# Fitting a nanobody to a Cupriavidus surface antigen domain protein

How does a binder cover a greasy patch while also satisfying the charges around it? That is the problem at this largely helical site on a surface antigen domain-containing protein from Cupriavidus, where isoleucine, valine and proline lie among lysines and aspartates.

Target sequence: MRQIRSRHARVALLVLVMATAPAHAYFDYFLNGTVIGTLRKDEVPQYIHLYKDALANVPDGGTVPVQFPAVDRRPAITGTLTLERSRMEQGHKCRRVRSDLAQAGRKERWAGWFCQTPDGDWKRQTAKR

Starting nanobody: QVQLAETGGGLVQPGGARTLSCAASESILSFSAMGWYRQAPGKPRELVAEITSKGKLTYGDSLKGRFTISRDNAANTVNLQMNNLAPEDTALYYCNANRLIGGWIREYWGQGTQVTVSS

Predicted structure:
């Protein structure tokens, strides 16, 4: 008989769980609140390459598929990136991209402007316009 | 905020070797991937090498076989070993890191370090 009294262990476990509900668990809320937040670490650079290639090469009105297969308990992510329109802004090319993603019945849409920097990168505009 | 600092650039003779190092102001384990990009005069910036947090390696198409990326967790650096350098390898080399935080993809860039291969 190797087990410790279960009531003593339950009380200790309950106190630990309730007293140590860490701030890290609340940051996981941000990740669970979006489809993009469920990307695996090795999928993050793949998604970055996908949308930057689309910004550079896909014409206005064009779409690019987004597909990440189900892995472990993470359902598949599917959807599209749409290059909606382009404009020149003070000598910089800027493009509006719309992301339409789906995962296990959940749908997520995001849109934003990206402007090309002199070195050929694309930076997201954080302005509200 | 995250800072990336490149070292190891400079002048190199053709056929020579050089190691670039990128130190991060945060643990490199916090990133989804880190890597190296380069930009030669008059050319677009291109991927040189990338290493993911799981250790998956990706190299630029024209660079496979001569360049090796590695991660040093104890030094908190990502390193690029460059061998058999040629004048076409002359460029400004940038460290890059990315991660997903708060539902947003974040990218970070260093200031770059110049590698010049004499002709």
């Amino acid at each position: 008989m190797r087990q410790i009294r279960s009531r003593h262990a339950r009380v200790a476990l309950l106190v630990l769980v309730m007293a140590t509900a860490p701030a890290h668990a609340y940051f996981d809320y941000f990740l669970n609140g979006t489809v993009i937040g469920t990307l695996r670490k090795d999928e993050v650079p793949q998604y970055i390459h996908l949308y930057k290639d689309a910004l550079a090469n896909v014409p206005d009105g064009g779409t690019v598929p987004v597909q990440f297969p189900a892995v472990d308990r993470r359902p598949a992510i599917t959807g599209t990136l749409t290059l909606e329109r382009s404009r020149m802004e003070q000598g910089h090319k800027c493009r509006r991209v719309r992301s339409d993603l789906a995962q296990a019945g959940r749908k997520e849409r995001w849109a934003g402007w990206f402007c090309q920097t002199p070195d050929g990168d694309w930076k997201r505009q954080t302005a509200k316009r | 905020q995250v800072q990336l600092a490149e070292t190891g650039g400079g002048l190199v003779q053709p056929g020579g070797a050089r190691t670039l190092s990128c130190a991060a102001s945060e643990s490199i384990l916090s990133f989804s991937a880190m890597g190296w990009y380069r930009q030669a005069p008059g050319k677009p910036r291109e991927l040189v090498a990338e290493i993911t947090s799981k250790g998956k390696l990706t190299y630029g198409d024209s660079l496979k076989g001569r360049f090796t990326i590695s991660r040093d967790n104890a030094a908190n650096t990502v390193n690029l070993q460059m061998n058999n350098l040629a004048p076409e390898d002359t460029a400004l080399y940038y460290c890059n890191a990315n991660r997903l935080i708060g539902g947003w993809i974040r990218e970070y860039w260093g200031q770059g370090t110049q590698v010049t291969v004499s002709s």

All structures and outcomes here come from computation, and no affinity has been measured. Residues are numbered sequentially along each chain, without an antibody numbering scheme.

## Round 1: K56T

What does K56T do to the predicted binding strength?

Prediction: It is essentially unaffected.

Neither lysine nor threonine at this CDR2 position keeps a steady hold on the target. The binder's W104 loses contact with target W110, at no evident cost. The starting design remains the running best.

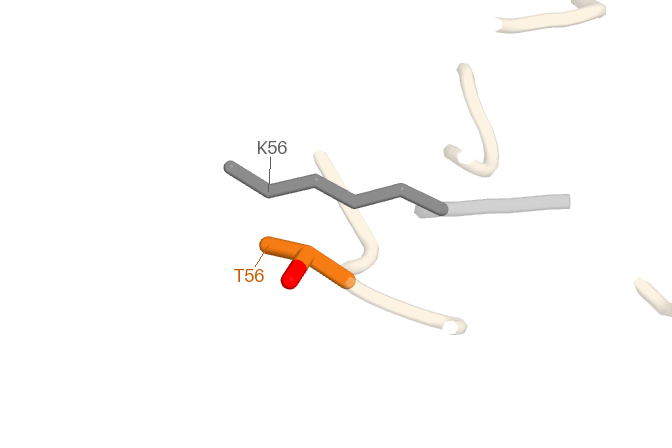
K56T, with the old side chain gray and the new one orange; target residues, blue in close-ups, are too distant to appear. The close-ups each come from a single predicted structure, whose polar contacts are dashed; the text counts only contacts that most of the models share.

## Round 2: E107A

Should we consider E107A a downgrade from the running best?

Prediction: Yes, a large downgrade.

In CDR3, E107 rests against target I48 and forms a salt bridge with target K52, although it also lies near the target's negatively charged D121. Alanine removes both reach and charge, and the variant cannot be placed reliably. We keep glutamate.

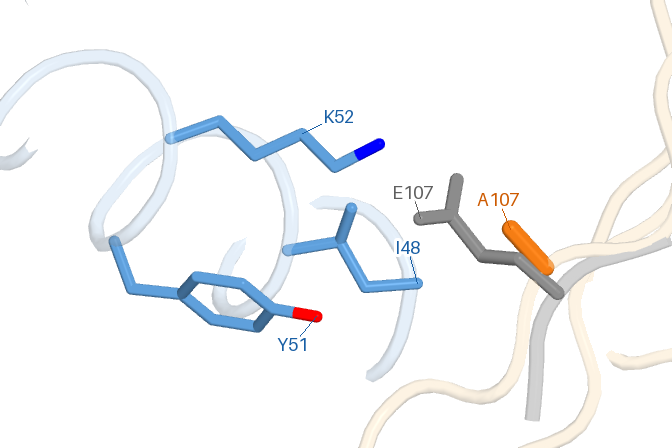
E107A laid onto the earlier pose, beside target I48, Y51 and K52.

## Round 3: E107Y

Which better describes E107Y: a stronger predicted binder than the running best, or a weaker one?

Prediction: A much weaker one.

Tyrosine could in principle cover target I48, but it cannot form the salt bridge to target K52. No dependable pose emerges, suggesting that bulk cannot replace the charge. The substitution is dropped.

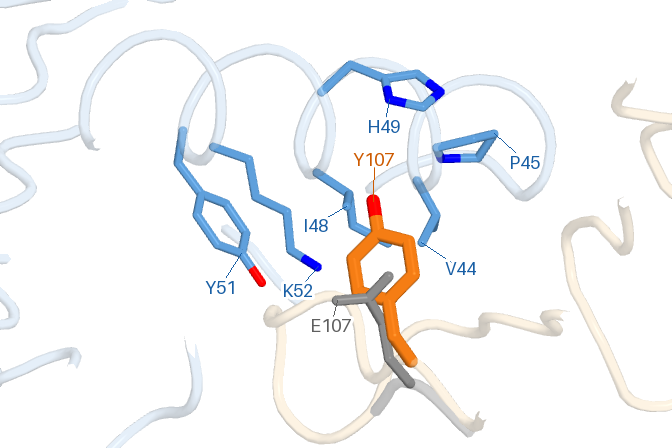
E107Y laid onto the earlier pose, near target I48, H49, Y51 and K52.

## Round 4: K54Q+K56T+W104F

Would K54Q+K56T+W104F be a stronger or a weaker candidate for binding the target?

Prediction: Stronger, it seems.

In CDR2, Q54 settles against target D42, which lysine only grazed, while T56 still has no steady partner. In CDR3, F104 gives up tryptophan's contacts with target W110 and R124. Shedding positive charge near target R40 and K41 may help, but we cannot credit any one substitution. All three enter the running best.

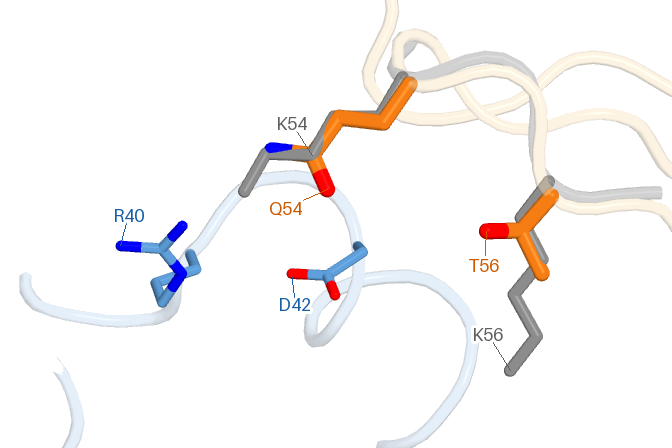
K54Q and K56T, with target R40 and D42.

## Round 5: N98R

How does N98R affect the expected binding strength?

Prediction: It decreases sharply.

The compact N98 of CDR3 lies against target I48. Arginine brings a long, charged side chain to that hydrophobic spot, plausibly crowding it, and the binder's placement becomes uncertain. Asparagine stays.

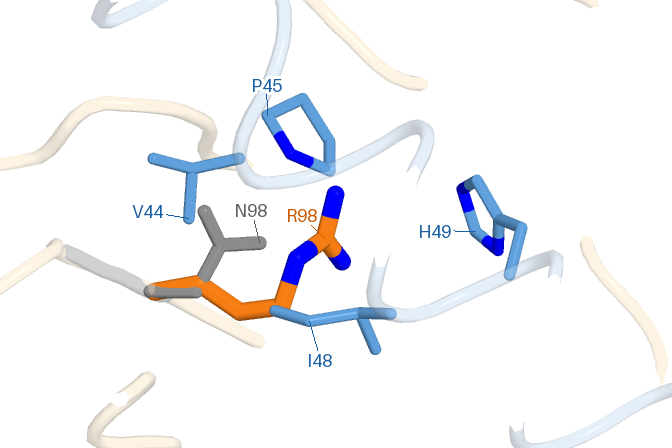
N98R laid onto the earlier pose, with target V44, P45, I48 and H49.

## Round 6: E107W

Is E107W a step down from the running best?

Prediction: Yes, a long step down.

Tryptophan offers ample surface for target I48 but no negative charge for target K52. Like alanine and tyrosine, it yields no trustworthy complex, and it is set aside.

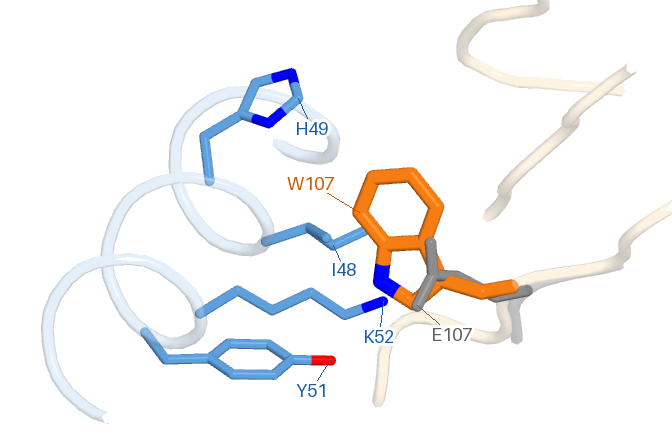
E107W laid onto the earlier pose, with target I48, H49, Y51 and K52.

## Round 7: S53G

Is S53G better described as a stronger or a weaker predicted binder than the running best?

Prediction: A stronger binder.

Serine and glycine at this CDR2 position both just brush target K41, so the changes lie elsewhere. Binder Q54 gains contact with target K41 and a hydrogen bond to the backbone of target D42. Binder E50 meets target P45, while binder I105 leaves target V44. Glycine's backbone freedom may let the loop settle closer. S53G joins the running best.

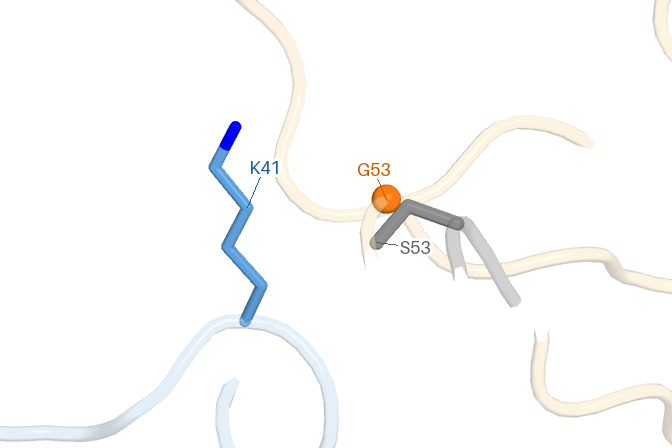
S53G beside target K41.

## Round 8: G103S

Would G103S make a stronger or a weaker candidate?

Prediction: Far weaker, it seems.

G103 in CDR3 skims target N32, T34, I36 and G37. With serine, no convincing pose is found. Perhaps there is no room for a side chain, or the turn needs a backbone shape that favors glycine. We retain G103.

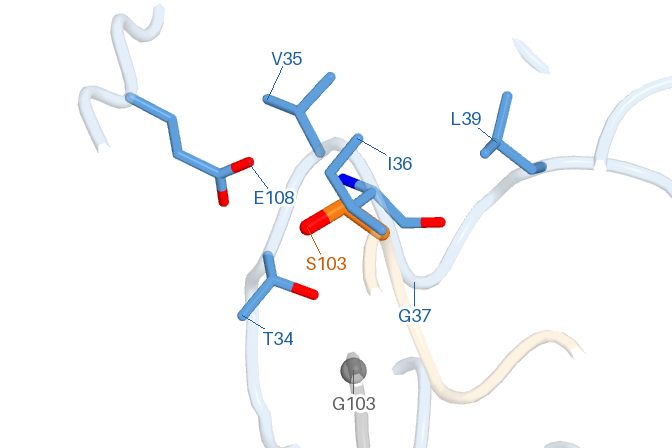
G103S laid onto the earlier pose, near target T34, I36 and G37.

## Round 9: E107Q

What is the impact of E107Q on computed binding strength?

Prediction: It falls steeply.

Glutamine is nearly the same shape as glutamate and could still reach target I48, yet the binder has no reliable placement. This is our clearest hint that the salt bridge to target K52 matters, despite the like charge of target D121 nearby. Glutamate stays.

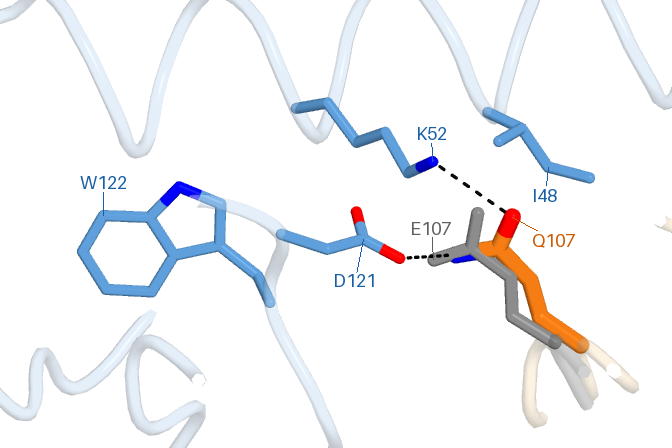
E107Q with target I48, K52, D121 and W122.

## Round 10: E50P

Does E50P count as a downgrade from the running best?

Prediction: Yes, a severe one.

E50 in CDR2 touches target P45 and hydrogen-bonds to target H49. Proline's side chain cannot make that bond, and its ring may distort the backbone. Without a credible pose we cannot separate these effects. E50 is kept.

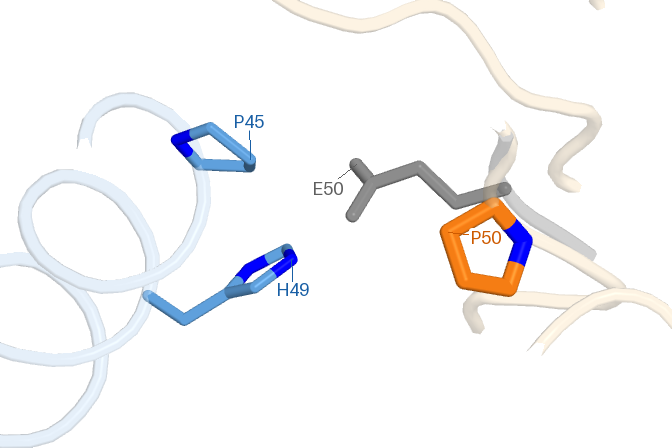
E50P laid onto the earlier pose, with target P45 and H49.

## Round 11: L29F+A33L+T56N

Which do we expect of L29F+A33L+T56N: stronger binding than the running best, or weaker?

Prediction: Much weaker binding.

In CDR1, the L29 backbone hydrogen-bonds to target K41, and A33 sits against target P45. By now, binder T56 also hydrogen-bonds to target D42. The variant's pose is unresolved. Leucine may be too large for alanine's place, but any of the three could be responsible, and none is carried forward.

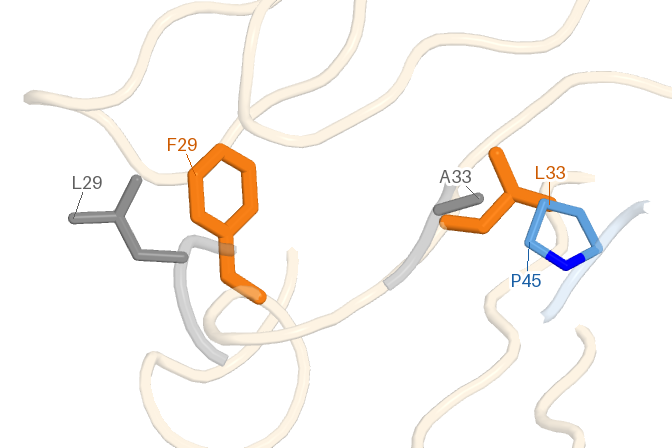
A33L and L29F laid onto the earlier pose, with target P45.

## Round 12: L29M+L100A+G103A

Would L29M+L100A+G103A be a stronger or a weaker candidate for this target?

Prediction: Weaker by far, it seems.

L100 in CDR3 covers target I36, G37, L39 and V44. The variant sits differently: its A100 only grazes target I48, its M29 loses the backbone bond to target K41, and its A103 meets target W110 and makes a backbone hydrogen bond to target R124. Lost hydrophobic cover may contribute, though no substitution is isolated. The running best stands.

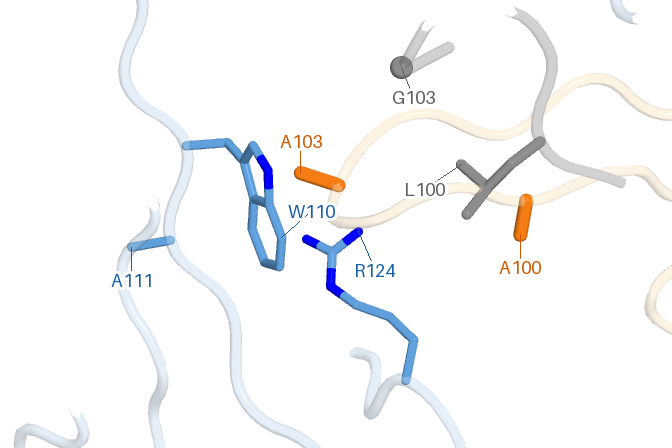
L100A and G103A, with the old binder laid onto the new pose, near target W110, A111 and R124.

## Round 13: L100M

What happens to the modelled binding strength with L100M?

Prediction: It decreases greatly.

Methionine still reaches target I36, L39 and V44, but not G37. Binder I105 regains target V44, while the contacts that binder E50 and Q54 gained with S53G disappear. The longer side chain may shift the binder enough to loosen CDR2. We keep leucine.

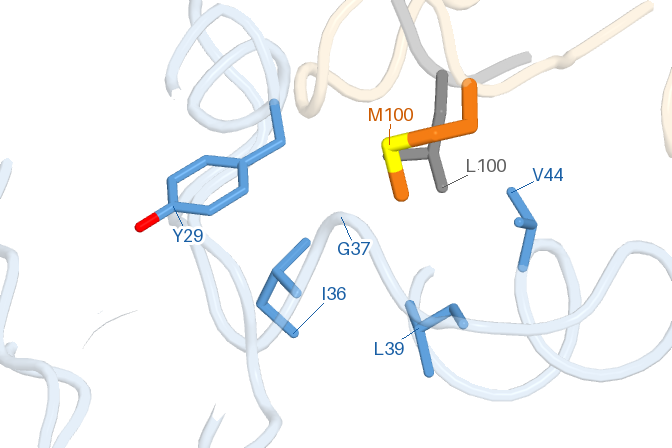
L100M with target I36, G37, L39 and V44.

## Round 14: G102S+I105L+E107G

Should G102S+I105L+E107G be considered a downgrade from the running best?

Prediction: Yes, a major downgrade.

Within CDR3, G102 has no steady partner, I105 nestles against target I36, Y47 and I48, and E107 pairs with target K52. The variant cannot be positioned with confidence and is discarded. Losing glutamate could suffice, so we learn little about the other two substitutions.

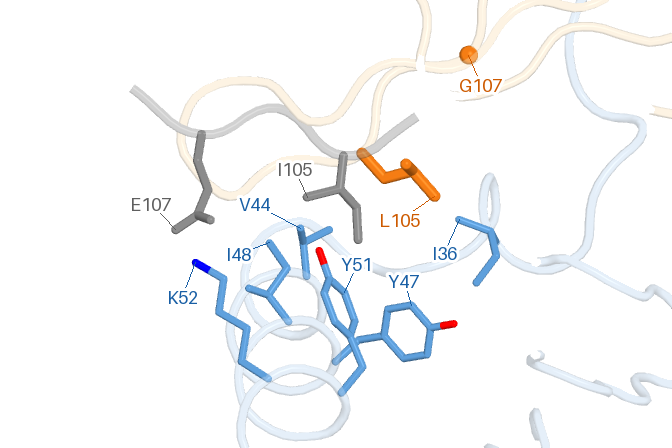
I105L and E107G, with target I36, Y47, I48 and K52.

## Round 15: T52H+G102Y+I105W

Is T52H+G102Y+I105W a stronger predicted binder than the running best, or a weaker one?

Prediction: A far weaker one.

T52 in CDR2 touches and hydrogen-bonds to target D42, binder G102 has no lasting contact, and binder I105 lies on the hydrophobic patch. All three become bulky rings, and no reliable arrangement results. Crowding is plausible, though we cannot say where. None is adopted.

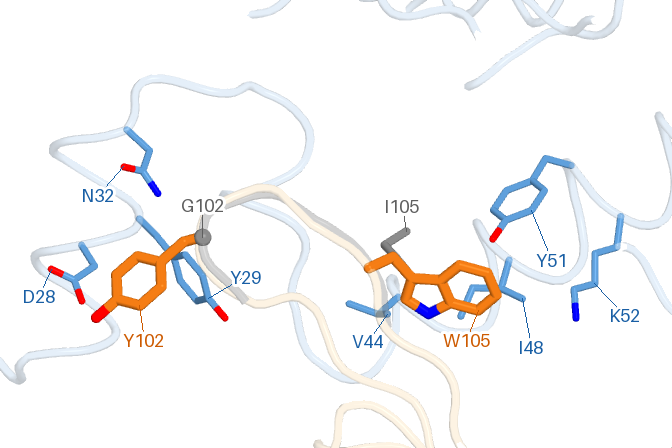
I105W and G102Y laid onto the earlier pose, near target Y29, N32, V44 and I48.

## Round 16: L100V

Would L100V be a stronger or a weaker candidate for binding?

Prediction: Stronger, it seems.

Valine keeps target I36 and V44 while giving up G37 and L39, so the contacts alone do not explain the gain. A compact, branched side chain may fit more easily than leucine or methionine while covering more than alanine. L100V enters the running best.

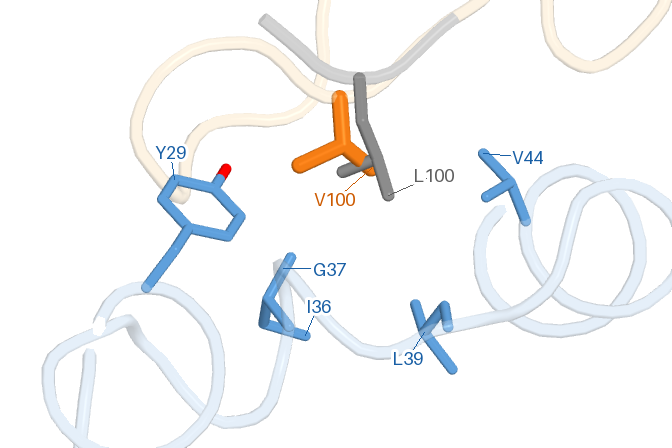
L100V with target I36, G37, L39 and V44.

## What does this target want from a binder?

The overall best design is S53G+K54Q+K56T+L100V+W104F. It is predicted to be far better than the start, and its interface is modelled with confidence.

Final sequence: QVQLAETGGGLVQPGGARTLSCAASESILSFSAMGWYRQAPGKPRELVAEITGQGTLTYGDSLKGRFTISRDNAANTVNLQMNNLAPEDTALYYCNANRVIGGFIREYWGQGTQVTVSS

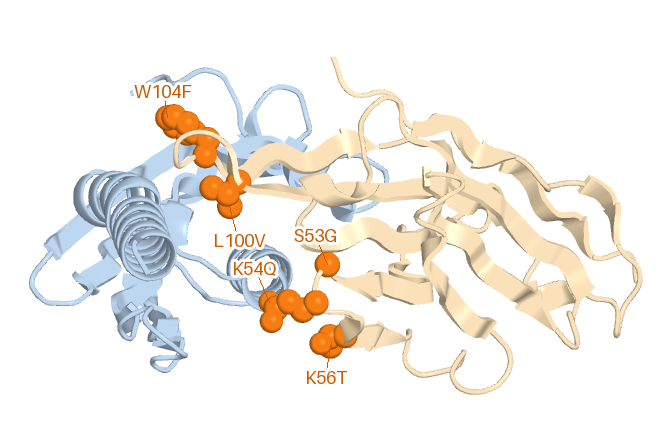
The final complex, with the target pale blue, the binder pale orange and side chains that differ from the start as orange spheres.

The predictions favor modestly sized CDR3 side chains over the hydrophobic patch: V100 on target I36 and V44, I105 on target Y47 and I48, and N98 on target I48. Beside the patch, they consistently favor a negative glutamate at binder position 107, paired with target K52.

In CDR2, they favor neutral polar side chains, with T52, Q54 and T56 hydrogen-bonding to target D42 and a flexible glycine at 53. Binder E50 and A33 rest against target P45, although E50's bond to target H49 is absent from the final model. In CDR1, the L29 backbone and S32 engage target K41, while framework Q39 and R45 meet target D119.

They disfavor removing the charge at binder position 107, or placing arginine at 98, methionine at 100, proline at 50 or serine at 103. Extra bulk at binder positions 33, 52 and 105 is also suspect, though that evidence comes only from combined substitutions.